Reading a nanobody interface with a YCII-related protein

The target is a bacterial YCII-related domain-containing protein, possibly just one domain of it. Its site combines a helical face, several strands and an adjoining loop.

Target sequence: MKKGDKLFVRIDYKNNELETTSQDFQDHVEYLKGVAAERYFVGGGFNNATSGMIIFEAKDLEDAKLISQKDPIIERNLYTTEVYEWELLILSDF

The binder is a nanobody of 114 residues.

Starting sequence: QVQLVESGGGLVQVGGSLRLSCVVSGSDSSLLNIGWYRQAPGKRREMVADIFWDGEINYAGSVKGRFTISRDNAKKTSYLQMNNVKPEDTGVYYCRLFFFGTYWGQGTQVTVSS

The two are predicted to dock like this:
């Protein structure tokens, strides 16, 4: 990765009116494994909030939103998502 | 709301065995990532073992080969089997559930005596 590269940031927020089942989470992680197999991808949950974040390569913002919308937890309205185009400006030298 | 309850702590002799349990309850209480952490008096809480959503398991070097983490998704329960315990294993043991956020149990005391 280098300065000026673009990634897409997805942040998910729980819909507190609905219960997410074990099967929903399994479908979610299986979907993301497929996405991650094709591109740079990192994902995790926040330890100090009830939300998660995914950073990944996509063609453009429209593509990133389509990839995100196909995720079972988003498609089933169990979580809502925000997707941002993120330009890398500061990187460590390690 | 997610709740975690540890049990099985107590007094155990050096070289002995103890099995800790963590029962997870509440809505959205899937066992995606679950772990065991411990805290000795005056020390920071440290990882003992994690089992991740994909089945990968990590152990702290100090317990590898002696402790075994497992989970039973049907019972929403994680276990920490502690074998060949040492005085250094004394502390309060906490289970942790994490994926979207982090949840801790109240802890169970383990005391290793000679």
């Amino acid at each position: 990765m280098k300065k000026g590269d673009k990634l897409f940031v997805r942040i998910d927020y729980k819909n507190n009116e609905l219960e997410t089942t074990s099967q929903d989470f399994q479908d979610h992680v299986e979907y993301l494994k497929g996405v991650a197999a094709e591109r740079y991808f990192v994902g995790g949950g926040f330890n100090n909030a009830t939300s998660g974040m995914i950073i990944f390569e996509a063609k453009d913002l429209e593509d990133a939103k389509l990839i995100s919308q196909k995720d079972p937890i988003i498609e089933r309205n169990l979580y809502t998502t925000e997707v941002y185009e993120w330009e890398l400006l500061i990187l460590s030298d390690f | 709301q997610v709740q975690l309850v540890e049990s099985g702590g107590g007094l155990v002799q050096v070289g002995g065995s103890l099995r800790l349990s963590c029962v997870v309850s509440g809505s959205d209480s899937s066992l995606l990532n679950i772990g065991w952490y411990r805290q000795a008096p005056g020390k920071r809480r440290e990882m003992v073992a994690d089992i991740f959503w994909d089945g990968e398991i990590n152990y702290a070097g100090s317990v590898k080969g002696r402790f075994t983490i497992s989970r039973d998704n049907a019972k929403k329960t994680s276990y920490l089997q502690m074998n060949n315990v040492k005085p250094e294993d004394t502390g309060v043991y906490y289970c942790r559930l994490f994926f979207f956020g982090t949840y801790w149990g109240q802890g169970t005391q383990v005391t290793v005596s000679s």

Numbering runs sequentially along each chain and follows no antibody scheme. Every structure and binding outcome here is computed, not measured.

At the start, the binder's CDR1 residues S30 and L32 rest on target F25, while D28 forms a salt bridge with target K14. W53 in CDR2 lies against target V29 and K33. In CDR3, F99 and F100 supply aromatic packing, R96 and T102 meet target N47, and G101 pairs its backbone with target F46 and A49. Each trial alters the running best, initially this design, and is compared with it.

Q: What happens in trial 1, with F100->W in CDR3?

A: The variant is a poorer predicted binder. F100 sits among target F25, S51, G52, I73 and Y79, but with tryptophan the model finds no reliable placement for the nanobody. The larger ring may not fit with these neighbors, and the starting design stays.

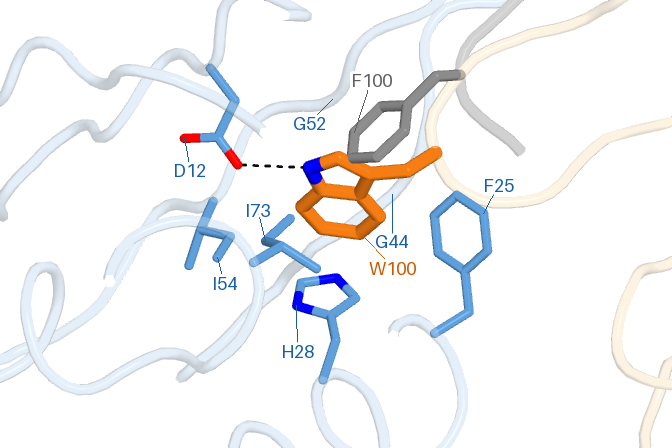
F100->W near target D12, F25, H28 and I73, with the old side chain gray, the new one orange and target residues blue. The close-ups each come from a single predicted structure, whose polar contacts are dashed; the text counts only contacts that most of the models share.

Q: How does trial 2 fare, with L31->F in CDR1?

A: It is expected to be a stronger binder and becomes the running best. Neither side chain holds a lasting contact with the target. However, binder L32 gains packing on target V29, and binder K76 hydrogen-bonds to target S22, so the ring may act indirectly by repositioning the loop.

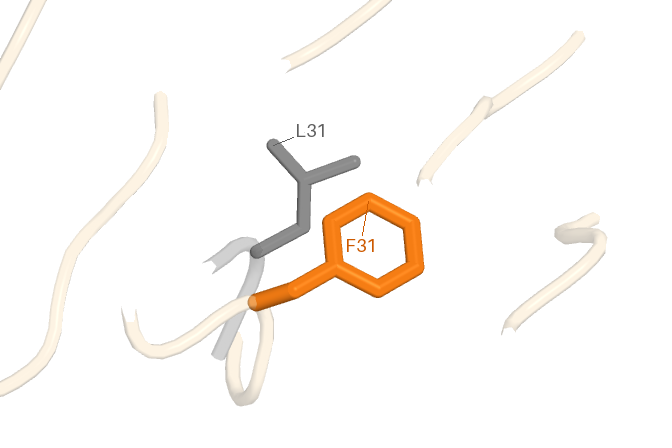
L31->F, with no target residue near enough to be drawn.

Q: Trial 3 combines S29->I in CDR1 with F100->W and T102->A in CDR3. What follows?

A: This design is predicted to bind more weakly and is dropped. The pose shifts, and W100 reaches target D12, G43, G44 and I54, while A102 pairs its backbone with target F46 and A49. Meanwhile, binder position 29 loses its backbone bond to target S22, and D28 its bonds to target K14 and T20. These losses may outweigh the gains.

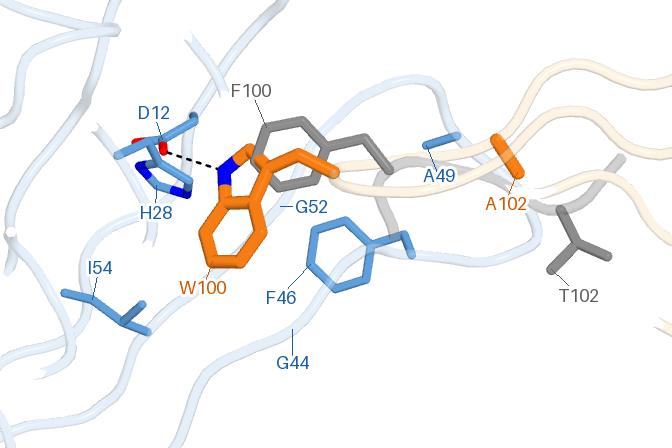
F100->W and T102->A beside target D12, H28, G44, F46 and A49.

Q: And trial 4, with F99->L, F100->W and T102->A?

A: The combination is expected to enhance affinity, and all three substitutions carry forward. In a shifted pose, L99 keeps the packing on target F25 and V29, leaves H28 and bonds to the G45 backbone. W100 hydrogen-bonds to target D12 and fills a pocket lined by target H28, L32, G43, G44, G52, M53, I54, I73 and Y79. A102 trades threonine's hydrogen bond to target N47 for backbone pairing with F46 and A49. Binder D28 gives up its salt bridge and bonds to target S22. The smaller leucine plausibly makes room for tryptophan, though this trial cannot divide the credit.

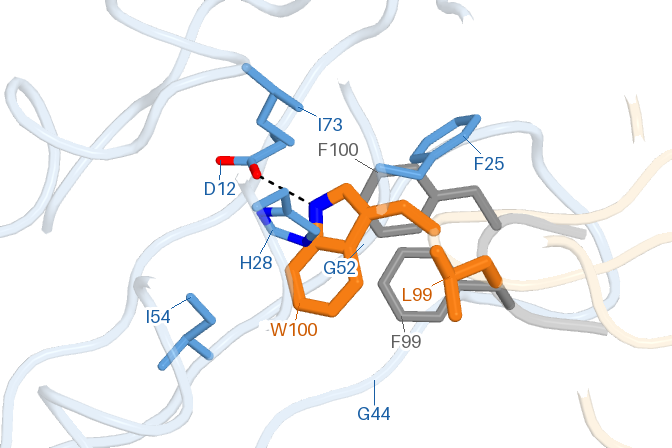
F100->W and F99->L among target D12, F25, H28, G52 and I54.

Q: What does L32->K in CDR1 do in trial 5?

A: By the model, the nanobody is much less likely to bind, so leucine stays. Binder L32 leans on target F25, whereas the lysine variant has no dependable pose. A positive charge may be unwelcome at this hydrophobic edge.

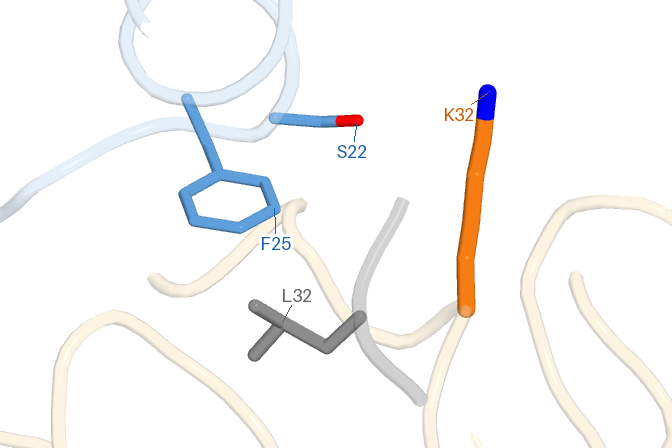
L32->K next to target S22 and F25.

Q: Trial 6 brings D28->V, L99->I and G101->R. How does it compare?

A: It is a far poorer predicted binder, with no settled pose, and is discarded. Valine cannot make D28's hydrogen bond to target S22, isoleucine branches close to a backbone bonded to target G45, and arginine adds bulk where G101 pairs with target S51. Any of these could be responsible.

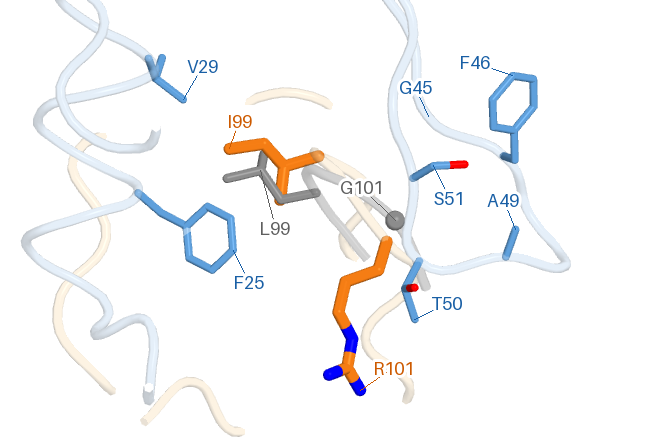
L99->I and G101->R near target F25, V29, G45 and S51.

Q: What comes of L32->N in trial 7?

A: The variant is predicted to bind more tightly and takes over as the running best. Leucine's packing on target F25 dwindles to a glancing touch with asparagine. The contacts do not explain the gain, although a small neutral amide might suit the loop's shape.

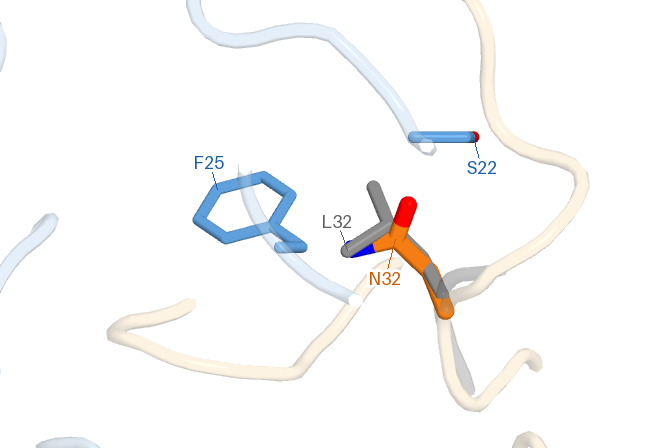
L32->N alongside target S22 and F25.

Q: Where do S29->G, S30->E and L99->K lead in trial 8?

A: Together they are expected to reduce affinity sharply, and none is kept. The model cannot place this variant with confidence. S29 only grazes target S22, but S30 hydrogen-bonds to it and L99 covers target F25 and V29. Charges at those two positions may be costly, and glycine may loosen CDR1.

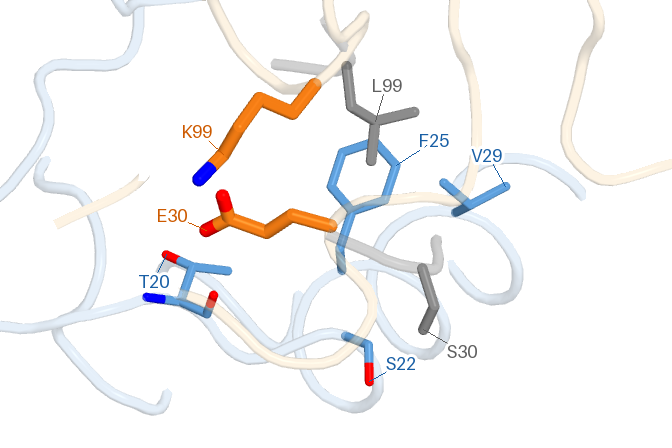
L99->K and S30->E with target T20, S22, F25 and V29.

Q: What about L99->F alone, in trial 9?

A: This is expected to be a much weaker binder, so leucine remains. F99 keeps the packing on target F25 and V29, adds H28 and bonds to the G45 backbone. Yet neighboring W100 loses its backbone bond to target S51 and its packing on M53. The two rings may compete for room, which would also fit trials 1 and 3.

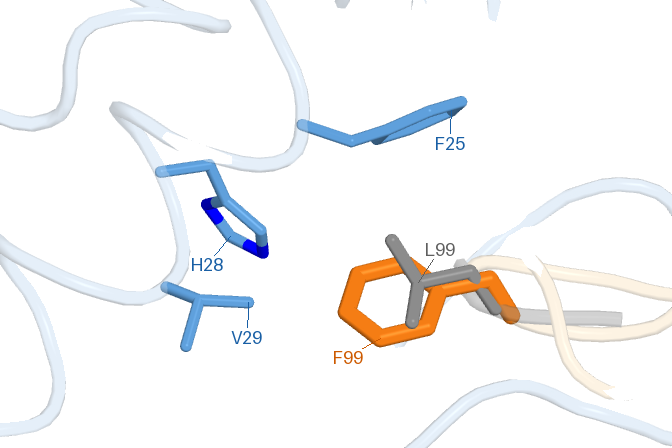
L99->F against target F25, H28 and V29.

Q: Trial 10 makes S27->N, S29->R, F31->S and R96->F. What is the result?

A: Binding is predicted to be far weaker, and the running best stands. No convincing pose emerges. The two original serines hardly touch the target, but F31 by now lies across target S22, F25, Q26 and V29, and R96 hydrogen-bonds to target N47. Losing that ring or that donor is a plausible cause.

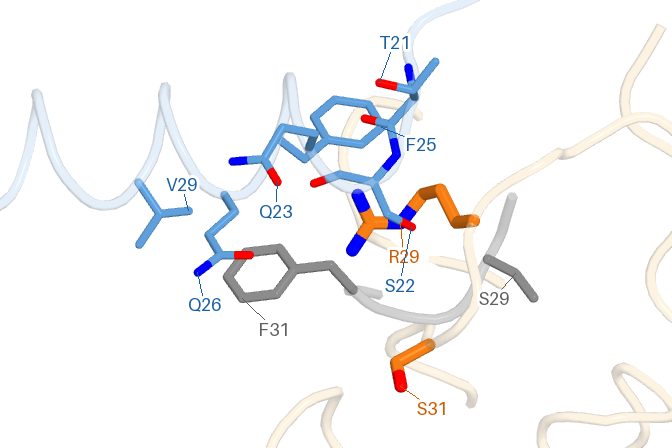
F31->S and S29->R near target S22, F25, Q26 and V29, with the variant overlaid on the earlier design's pose.

Q: How is F98->Y in CDR3 received in trial 11?

A: The model makes it much less likely to bind, and it is set aside. F98 rests on target G45, while the tyrosine variant lacks a trustworthy pose. The only addition is a hydroxyl at the ring's tip, suggesting little room for extra length.

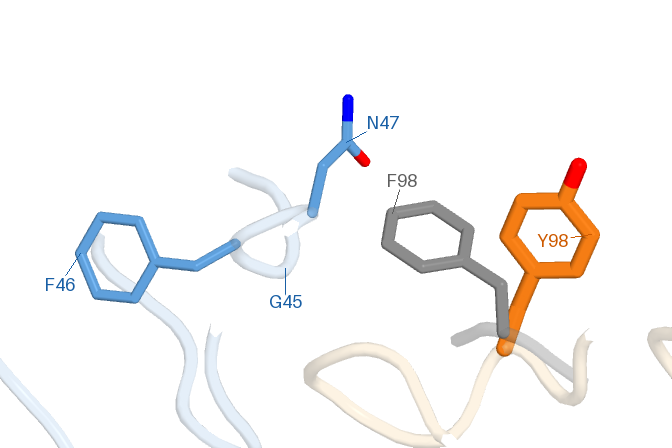
F98->Y beside target G45, F46 and N47.

Q: What does trial 12 show for S27->K in CDR1?

A: The variant is a poorer predicted binder, so serine stays. S27 merely brushes target E19 and T20. Lysine lies against E19 without forming a salt bridge, and binder D28 loses a backbone bond to target S22. Bringing opposite charges together does not appear to repay that disturbance.

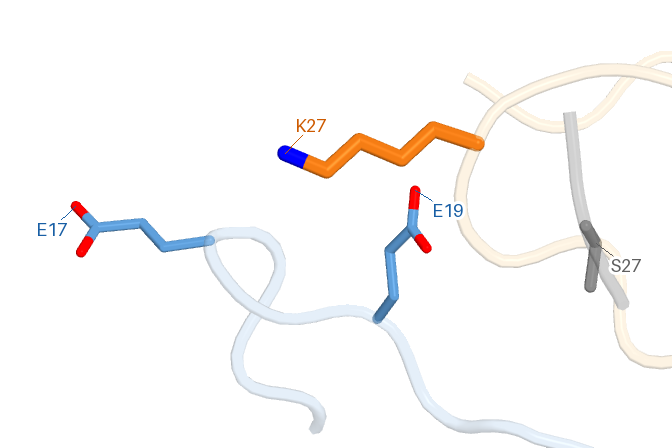
S27->K near target E17 and E19, with the old binder overlaid on the new pose.

Q: What happens with W100->D in trial 13?

A: It is expected to reduce affinity greatly, and tryptophan is retained. W100 fills its pocket and donates a hydrogen bond to target D12; the aspartate variant has no reliable pose. Aspartate would probably leave the pocket largely empty and put negative charge near D12.

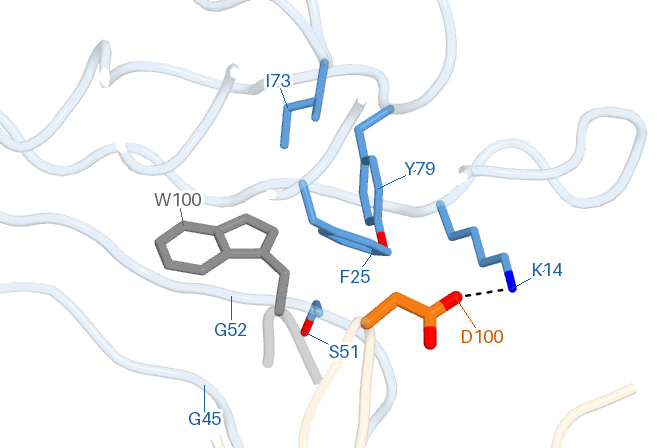
W100->D among target F25, S51, G52, I73 and Y79.

Q: Trial 14 joins S29->I with F52->L and W53->Y in CDR2 and F98->H. How does it fare?

A: The design is more likely to bind, by the model, and all four substitutions enter the running best. H98 still rests on target G45 and adds hydrogen bonds to its backbone and to N47, while binder L99 regains backbone pairing with G45. Y53 keeps target V29 but loses K33. Position 29 still skims target S22, position 52 has no lasting contact, and D28 loses a backbone bond to S22. The compact, polar histidine is the likeliest contributor, though it is not tested alone.

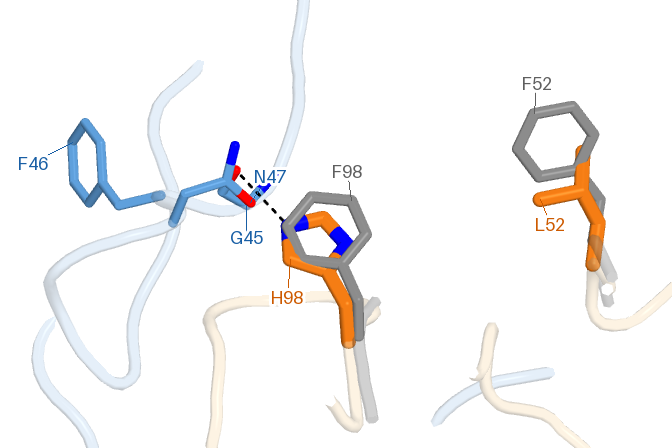
F98->H and F52->L, shown with target G45, F46 and N47.

Q: What do F31->K, H98->F and L99->F give in trial 15?

A: They give a far poorer predicted binder with no dependable pose, and are not adopted. The substitutions remove F31's ring from the target helix, take away H98's hydrogen bonds to target G45 and N47, and return a ring beside W100. Their separate costs are unknown, though the last echoes trial 9.

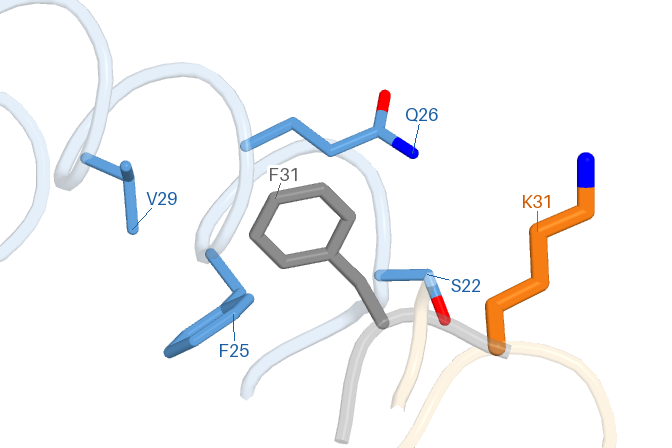
F31->K facing target S22, F25, Q26 and V29.

Q: And N32->S, in trial 16?

A: The nanobody is predicted to bind much more weakly, so asparagine stays. N32 has only a faint contact with target F25, yet serine leaves the pose uncertain. Contacts offer no explanation, and being small and polar is evidently not enough.

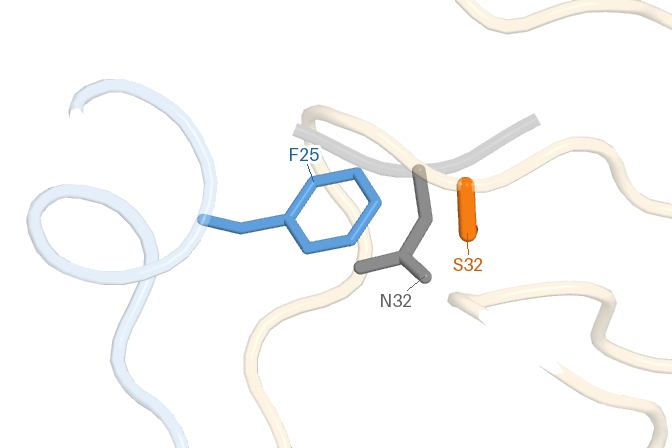
N32->S close to target F25.

Q: What is the effect of G101->T in trial 17?

A: This variant is expected to be a far weaker binder and is dropped. G101 pairs its backbone with target S51, and with threonine no firm pose is found. A branched side chain may obstruct so close an approach.

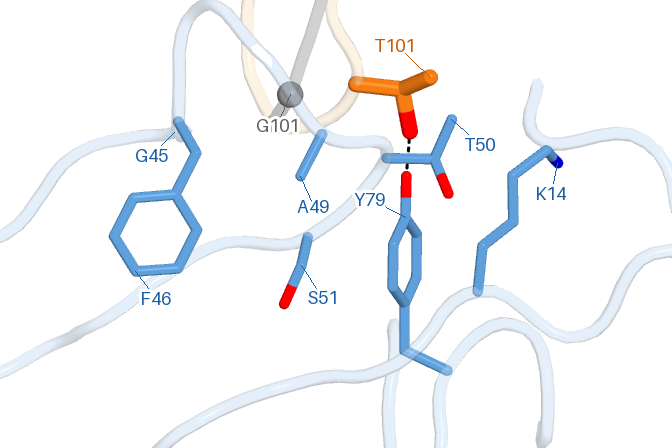
G101->T amid target G45, F46, A49, T50 and S51.

Q: How does G101->N compare in trial 18?

A: It is much less likely to bind, by the model, and glycine remains. Again no reliable pose replaces the pairing with target S51. Asparagine tolerates some backbone shapes typical of glycine, so its result suggests that space is the constraint.

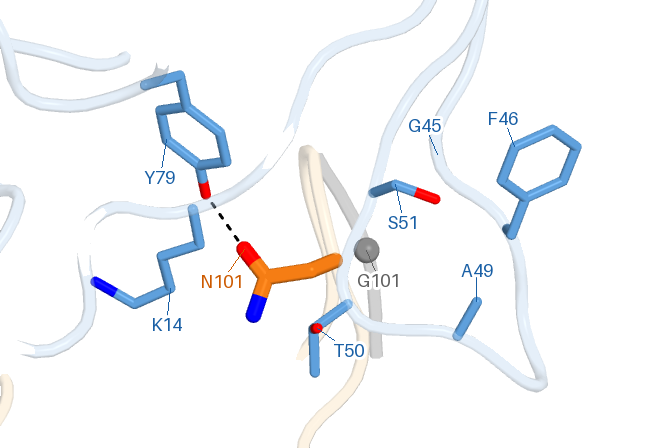
G101->N amid target K14, G45, F46, T50 and S51.

Q: What does D28->Y do in trial 19?

A: It is expected to cut affinity substantially and is not kept. D28 hydrogen-bonds to target S22, whereas tyrosine only grazes T21 and S22. Binder S27 gains packing on target E19, but F31 loses its hold on target S22 and F25. Aspartate seems to keep CDR1 seated against the helix.

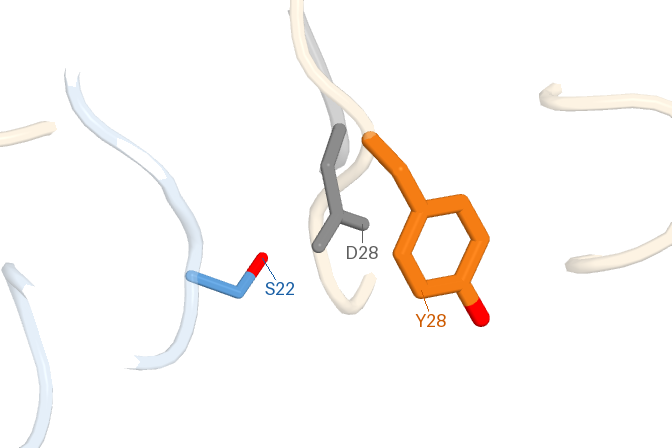
D28->Y next to target S22.

The overall best is the design from trial 14, a far better predicted binder than the start, with a confidently modelled interface. It carries S29->I, L31->F, L32->N, F52->L, W53->Y, F98->H, F99->L, F100->W and T102->A.

Final sequence: QVQLVESGGGLVQVGGSLRLSCVVSGSDISFNNIGWYRQAPGKRREMVADILYDGEINYAGSVKGRFTISRDNAKKTSYLQMNNVKPEDTGVYYCRLHLWGAYWGQGTQVTVSS

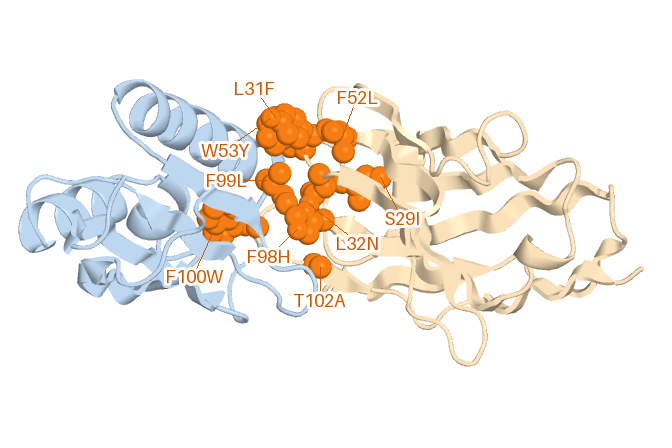
The whole final complex, with the target pale blue, the binder pale orange and side chains that differ from the start as orange spheres.

What does this target want from a binder? The predictions favor an interface centered on CDR3, with tryptophan at 100 filling the pocket and bonding to target D12, accompanied by leucine at 99 over target F25 and V29. Glycine at 101 and alanine at 102 pair their backbones with the target loop at S51, F46 and A49. Histidine at 98 offers compact hydrogen bonding to target G45 and N47, and binder R96 and W104 also bond to N47.

Along the helix, the predictions favor aspartate at 28 for target S22, phenylalanine at 31 across the helical face, and asparagine at 32 for reasons the contacts leave open. They weigh against phenylalanine at 99 beside W100, aspartate at 100, side chains at 101, tyrosine at 28 or 98, lysine at 27 or 32, and serine at 32.